# Mutating a minibinder against a Halorhabdus utahensis deaminase

The binder covered two neighbouring surfaces of its target, a zinc-binding CMP/dCMP deaminase from Halorhabdus utahensis. One was a largely hydrophobic N-terminal helix and the loop after it. The other lay where a second helix met a strand, with charged residues around a nonpolar centre.

Target sequence: MIYAVIVKYWITMDHPNEELMRTAISLGTDPEAVGALLVKNGDIVASGTGAIFERPDATAHSEIEVIREACQRLDSERLDGCWLYSTHEPCPMCTAACCWARIEGVVYALTDEDMPADWGTIFSAVSAREIRDSCEHRPELHDGFMHAEATRLLH

Starting binder, 87 residues: MKKPIKYTDEQKKRMGLPSKWRQPTEEELKSMSEEEREKVLKEQEKFEKGYKKLTKEQLENAKKVLPKEVYELYKEHKEKRIDEFFN

Predicted structure:
Amino acid sequence: MIYAVIVKYWITMDHPNEELMRTAISLGTDPEAVGALLVKNGDIVASGTGAIFERPDATAHSEIEVIREACQRLDSERLDGCWLYSTHEPCPMCTAACCWARIEGVVYALTDEDMPADWGTIFSAVSAREIRDSCEHRPELHDGFMHAEATRLLH
Amino acid sequence: MKKPIKYTDEQKKRMGLPSKWRQPTEEELKSMSEEEREKVLKEQEKFEKGYKKLTKEQLENAKKVLPKEVYELYKEHKEKRIDEFFN
């Protein structure tokens, strides 16, 4: 049946995308590693788990690293049409960086509610959504995407 | 109910498809004439070829930026998708 064959191809490649989040989760081989990807037009253009200790650089969060790498690879300070995938809710610094870079959307799995009480953060109850809402450019946010699969990173 | 994918103009270009191309809806498919169905089948063959080409390019690009073990998992999932969609 011709139309039955055609219908099979309606599988979405839009965001949020399970394959991309699964890939970000698989970057996390260390319980404290945040997996991040930057994606444009379906291509993964950068990936990382951060380099805070390796550079050293206090700001070298996974999200910052992939933004910097993507800007270099795309030869642009703007990441229009790009999507960031992070296993963890981005902190206010990383969220603001997404806004500066004009990223179209951000997808994250674990939120502050998912984290154990001793999860280290220097921020006092400020969500990624609150920071995004203060920015001129406002990426889409998709929180809690593939949360159940990402919880393996907490154990 | 699944909706047709919104492909970017760049993705369509890489697949060899016109910028105005879209998947027909299920309702459109049911209402088509024989002539219209043959035309859609020809477009679907072009889509399959383009999708496989795009996937290959995406894998080549991902290999440059993913760690080896993560790349192999990504590749495995992409190849499984191709098999599910077209076989």

All structures and outcomes here came from computation, not measurement. Each variant was built on the working design, the best binder so far, and compared with it. Mutations came in threes, so their individual effects could only be inferred.

## Isoleucine 5 to tryptophan, valine 65 to tryptophan, histidine 77 to asparagine

The binder's Ile5 had rested on target Ile11, Thr12 and Met13, its Val65 on target Ile44, Val45 and Arg73, and its His77 on target Glu19 and Arg22. The modelled interaction became much weaker, and the binder could not be placed reliably. Tryptophan may have been too bulky at position 65, where the backbone had hydrogen-bonded to target Ser47.

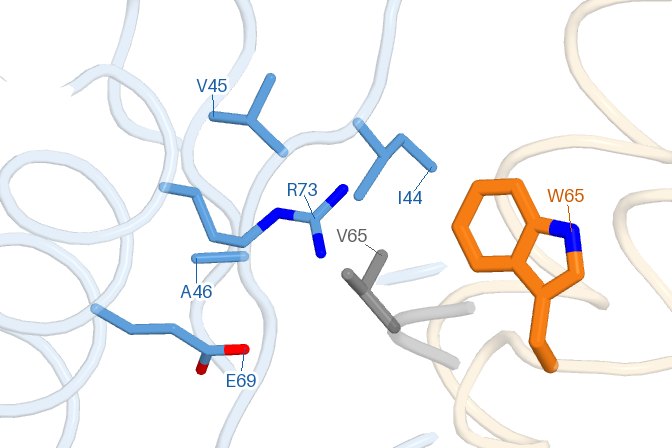
Valine 65 to tryptophan, overlaid on the earlier pose near target Ile44 and Arg73, with the old side chain gray, the new orange and target residues blue. Here and below, any dashes link polar atoms that lie close in one sampled model; some don't hold up in repeat predictions, and the text doesn't count them.

## Lysine 3 to proline, glutamine 44 to glycine, histidine 77 to glutamate

Binder Lys3 had grazed target Trp10, Gln44 had contacted target Ile6 and Tyr9, and His77 had met target Glu19 and Arg22. The modelled interaction stayed about the same. Pro3 and Gly44 made little contact. Glu77 formed a salt bridge with target Arg22 but sat near target Glu19, so attraction and repulsion perhaps cancelled.

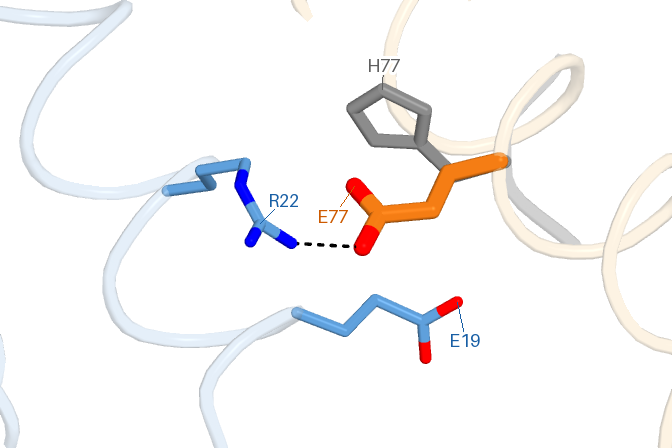
Histidine 77 to glutamate beside target Glu19 and Arg22.

## Leucine 29 to valine, lysine 78 to alanine, phenylalanine 85 to leucine

In binder helix 2, Leu29 had touched target Tyr3, Ile6 and Trp10. In helix 4, Lys78 had paired with target Glu19, and Phe85 had met target Tyr9. Predicted strength hardly changed. The salt bridge and Leu29's contact with target Trp10 disappeared, and Leu85 only skimmed the surface, suggesting these contacts were dispensable.

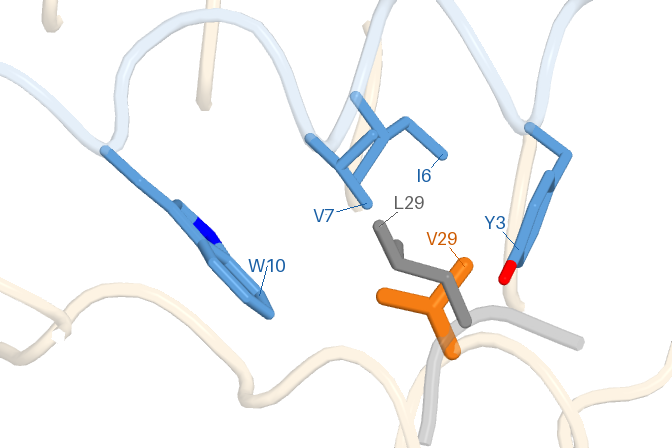
Leucine 29 to valine near target Tyr3, Ile6 and Trp10.

## Isoleucine 5 to threonine, tyrosine 7 to phenylalanine, lysine 78 to arginine

In the binder's opening loop, Ile5 had lain along target Ile11 to Met13, and Tyr7 had brushed target Met13. Lys78 had paired with target Glu19. The modelled interaction grew stronger, and this variant became the working design.

Thr5 hydrogen-bonded to the backbone of target Trp10, Phe7 made only light contact, and Arg78 kept the salt bridge. A small polar residue may have suited the target's exposed backbone better than a purely hydrophobic one.

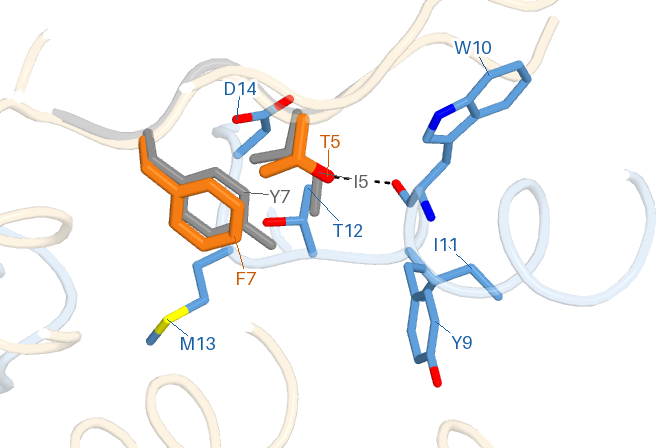
Isoleucine 5 to threonine and tyrosine 7 to phenylalanine along target Tyr9 to Asp14.

## Lysine 30 to tyrosine, valine 65 to phenylalanine, proline 67 to alanine

Binder Lys30 had contacted target Tyr3, Val65 the target strand around Ile44, and Pro67 target Leu27. A far weaker modelled interaction followed, with no dependable placement. As with tryptophan, an aromatic ring at position 65 probably crowded the strand.

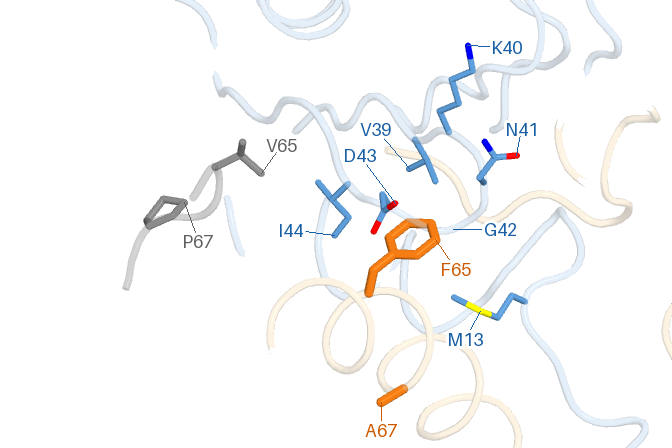
Valine 65 to phenylalanine and proline 67 to alanine, overlaid on the earlier pose, with target Val39 to Ile44.

## Lysine 3 to arginine, leucine 29 to isoleucine, tyrosine 74 to lysine

Binder Lys3 had grazed target Trp10, Leu29 had leaned on the target's first helix, and Tyr74 had covered target Leu20 and Ile44. The modelled interaction weakened sharply, leaving the binder's position uncertain. Replacing a ring with a charge over two hydrophobic residues was a plausible cause.

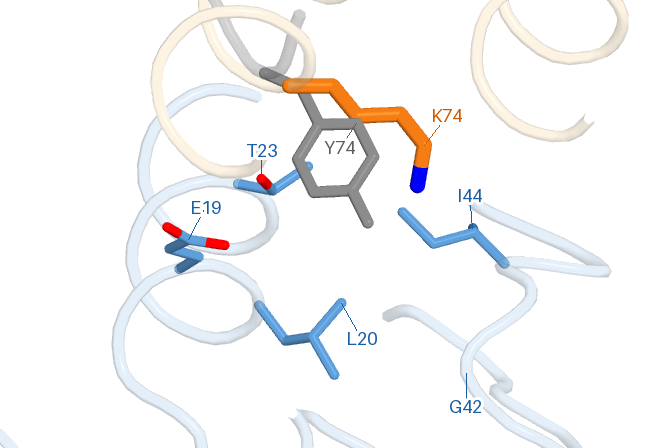
Tyrosine 74 to lysine, overlaid on the earlier pose near target Leu20 and Ile44.

## Phenylalanine 47 to leucine, asparagine 61 to proline, glutamate 84 to aspartate

In binder helix 3, Phe47 had met target Tyr9, and Asn61 had hydrogen-bonded to target Asp43. Glu84 had just reached target Lys8. The modelled interaction came out weaker. Leu47 kept its contact and Asp84 had no lasting one, while Pro61 lost the hydrogen bond. Proline, which lacks a backbone amide hydrogen, may also have strained the helix.

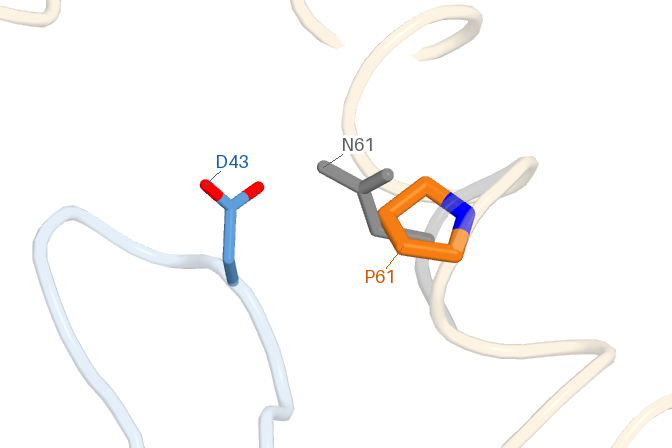
Asparagine 61 to proline beside target Asp43.

## Proline 4 to tryptophan, threonine 8 to glutamine, arginine 81 to serine

Binder Pro4 had rested on target Trp10, Thr8 had hydrogen-bonded to target Asn41, and Arg81 had formed a salt bridge with target Glu19. These mutations weakened the modelled interaction. Trp4 stayed on target Trp10, Gln8 switched to that residue's backbone, and Ser81 hydrogen-bonded to target Glu19. The new contacts apparently did not repay losing the charge pair and the bond to target Asn41.

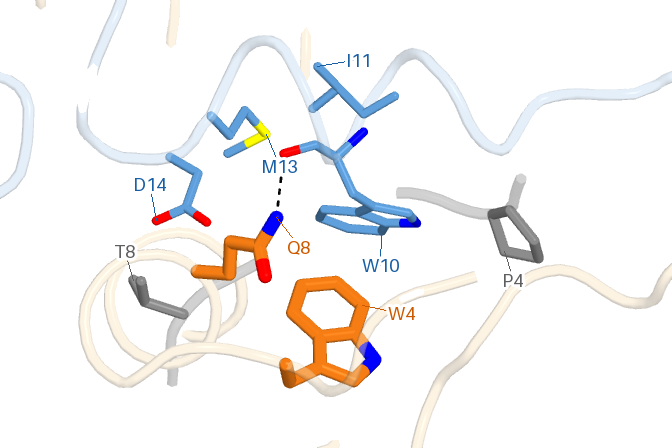
Threonine 8 to glutamine and proline 4 to tryptophan near target Trp10 and Met13, with the old binder overlaid on the new pose.

## Phenylalanine 7 to leucine, phenylalanine 47 to tyrosine, lysine 64 to alanine

Binder Phe47 had sat against target Tyr9, while Phe7 and Lys64 had brushed target Thr12 and Arg73, respectively. The modelled interaction lost strength. Leu7 had no lasting contact, Ala64 remained marginal, and Tyr47 left target Tyr9. Its added hydroxyl may have fitted this hydrophobic patch poorly.

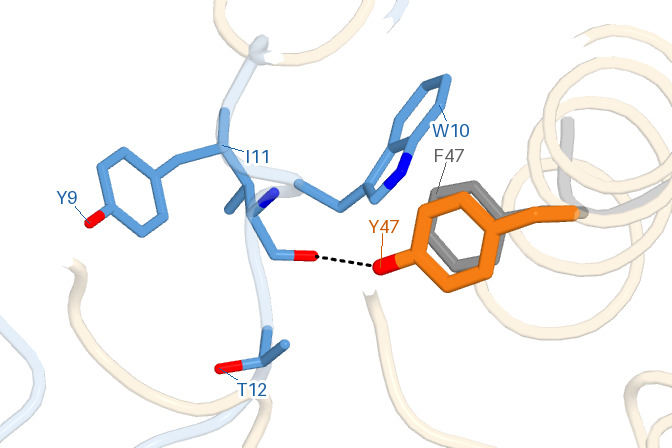
Phenylalanine 47 to tyrosine near target Tyr9 and Ile11.

## Lysine 3 to proline, proline 4 to asparagine, valine 40 to leucine

Binder Pro4 had touched target Trp10, as had Lys3 lightly, and Val40 in helix 3 had contacted target Ile2 and Ile6. The modelled interaction strengthened, making this the new working design.

Pro3 and Asn4 held no lasting contacts, and Leu40 lay on target Ile6. Elsewhere, binder Lys6 reached target Asp14, Phe47 met target Ile11, and Tyr51 hydrogen-bonded to the backbone of target Thr12. The benefit may therefore have been indirect, through a better fit along the target loop.

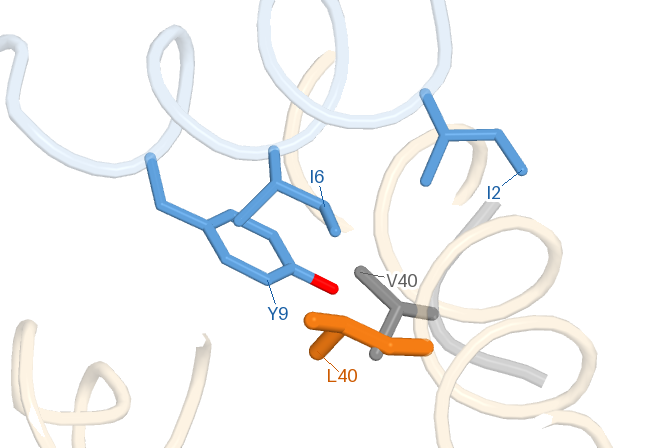
Valine 40 to leucine near target Ile2, Ile6 and Tyr9.

## Glutamate 10 to isoleucine, phenylalanine 47 to leucine, leucine 66 to phenylalanine

Binder Glu10 had contacted target Asn41, Phe47 target Ile11, and Leu66 target Thr23 and Ile44. The modelled interaction was much weaker, and no reliable complex emerged. The space between the target's helix and strand may have been too tight for a ring at position 66.

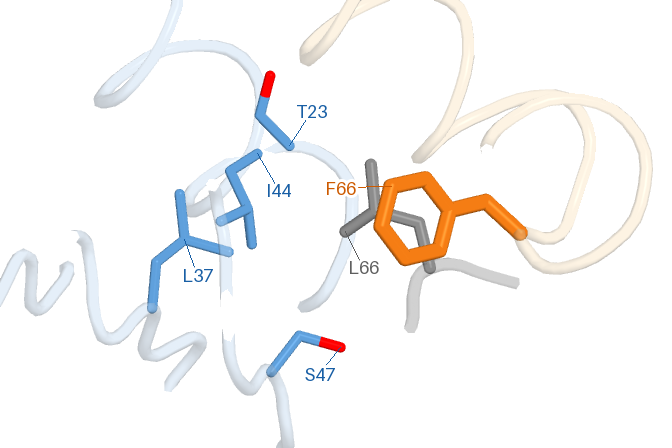
Leucine 66 to phenylalanine, overlaid on the earlier pose near target Thr23 and Ile44.

## Asparagine 4 to proline, glutamine 23 to tyrosine, glutamate 48 to asparagine

Binder Asn4 and Glu48 had lacked stable contacts, whereas Gln23 had lain against target Tyr9 and Trp10, hydrogen-bonding to the former's backbone. Predicted strength fell steeply. Pro4 returned to target Trp10, Asn48 grazed target Tyr9, and Tyr23 met target Ile6 and Trp10. Binder positions 23 and 51 both lost their bonds to the target backbone, which the added packing seemingly could not replace.

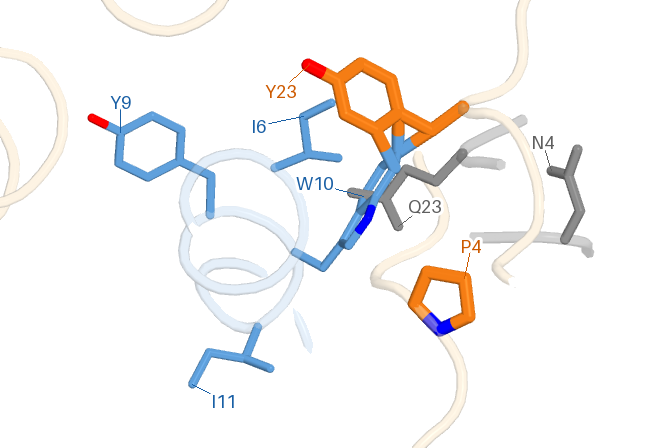
Glutamine 23 to tyrosine and asparagine 4 to proline near target Ile6, Tyr9 and Trp10.

## Alanine 62 to glycine, tyrosine 74 to histidine, phenylalanine 86 to tyrosine

Binder Ala62 and Tyr74 had shared target Ile44, with Tyr74 also covering target Glu19, Leu20 and Thr23. Phe86 had contacted target Lys8 and Ile11. The modelled interaction got weaker. His74 gained a hydrogen bond to target Thr23 but left target Leu20, while Gly62 and Tyr86 kept only faint contacts. Thinner hydrophobic packing probably outweighed the new bond.

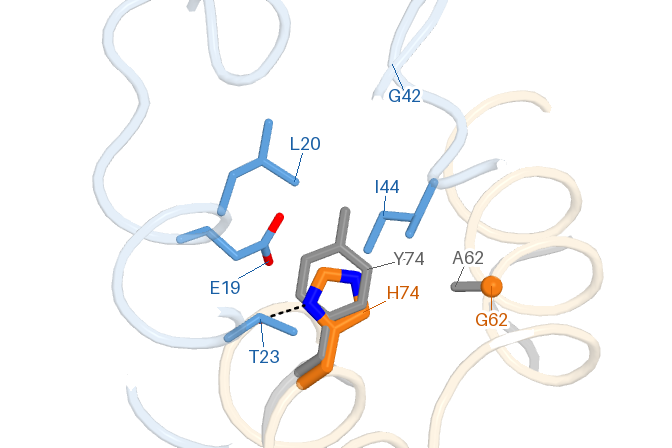
Tyrosine 74 to histidine and alanine 62 to glycine near target Leu20, Thr23 and Ile44.

## Arginine 37 to leucine, leucine 66 to tyrosine, valine 70 to methionine

Binder Arg37 had touched target Tyr3, Leu66 target Thr23 and Ile44, and Val70 target Ser26 and Leu27. The result was a far weaker modelled interaction without a trustworthy pose. Crowding by a ring at position 66 was again plausible.

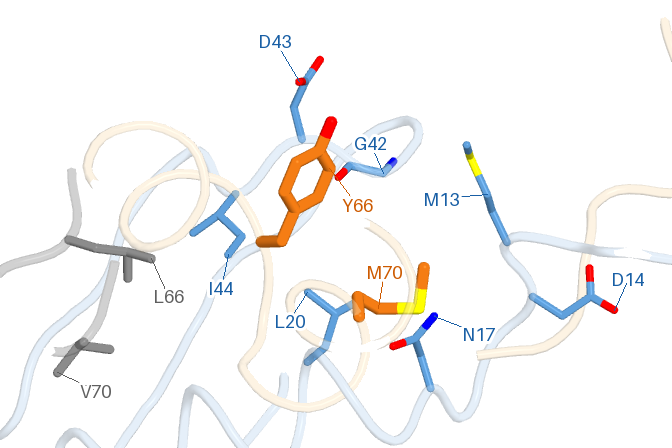
Leucine 66 to tyrosine and valine 70 to methionine, overlaid on the earlier pose, with target Leu20 and Ile44.

## Glutamine 11 to lysine, leucine 40 to lysine, phenylalanine 47 to tyrosine

In binder helix 1, Gln11 had hydrogen-bonded to the backbone of target Asn41. Leu40 had covered target Ile6, and Phe47 target Ile11. The modelled interaction weakened greatly, and the new contacts were too uncertain to read. Added charge and polarity against two isoleucines may have been costly.

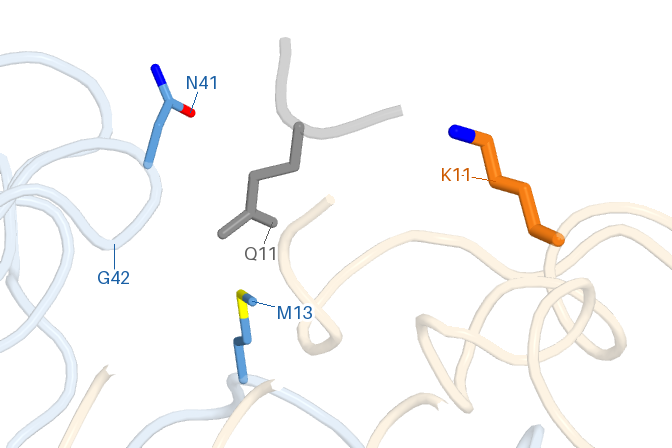
Glutamine 11 to lysine, overlaid on the earlier pose near target Met13 and Asn41.

## Glutamine 23 to lysine, phenylalanine 47 to tyrosine, valine 70 to alanine

Binder Gln23 had bonded to the backbone of target Tyr9, Phe47 had met target Ile11, and Val70 had rested on target Ser26 and Leu27. This variant's modelled interaction was far weaker. Lys23 and Tyr47 both lay on target Trp10, and Ala70 scarcely reached the target helix. The lost packing probably contributed, as did losing the bonds from binder positions 23 and 51 to the target backbone.

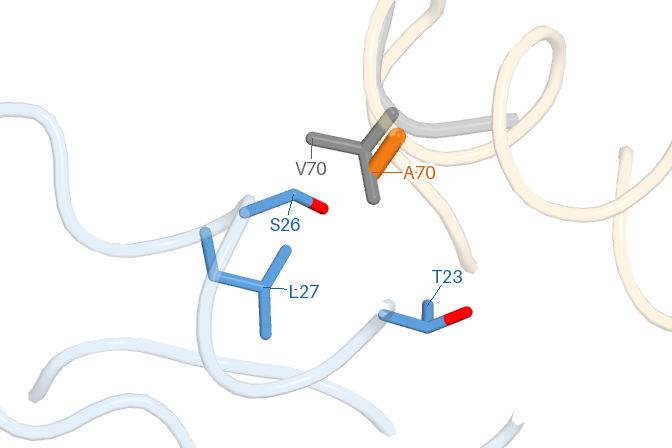
Valine 70 to alanine near target Thr23, Ser26 and Leu27.

## The final design

The best design overall combined isoleucine 5 to threonine, tyrosine 7 to phenylalanine and lysine 78 to arginine with lysine 3 to proline, proline 4 to asparagine and valine 40 to leucine. Its interface was confidently predicted, and its modelled interaction was stronger than the starting binder's.

Final sequence: MKPNTKFTDEQKKRMGLPSKWRQPTEEELKSMSEEEREKLLKEQEKFEKGYKKLTKEQLENAKKVLPKEVYELYKEHREKRIDEFFN

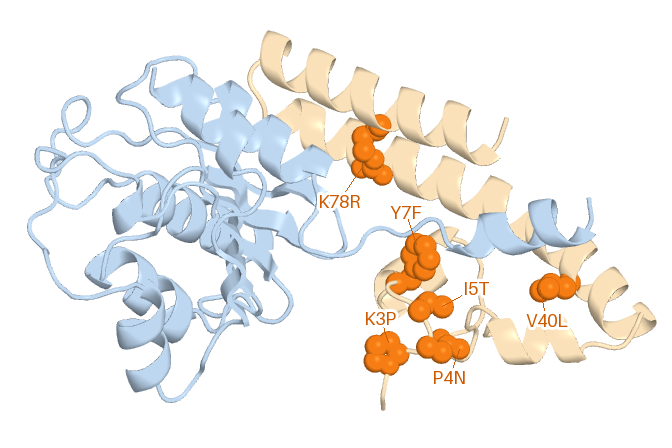
The final complex, with the target pale blue, the binder pale orange and mutated side chains as orange spheres.

## What this target wanted from a binder

Around target Thr23, Leu27 and Ile44, the predictions favored aliphatic side chains at binder Val65, Leu66 and Val70, beside an aromatic Tyr74. On target Ile6 and Ile11, they favored hydrophobic residues such as binder Leu40 and Phe47. They also favored hydrogen bonds from binder Gln23 and Tyr51 to the target backbone, from Thr8 and Gln11 to target Asn41, and from Asn61 to target Asp43.

The predictions disfavored variants with rings at binder positions 65 or 66, lysine at 40 or 74, proline at 61, or the replacements tried for Gln23 and Phe47, although none of these mutations was tested alone.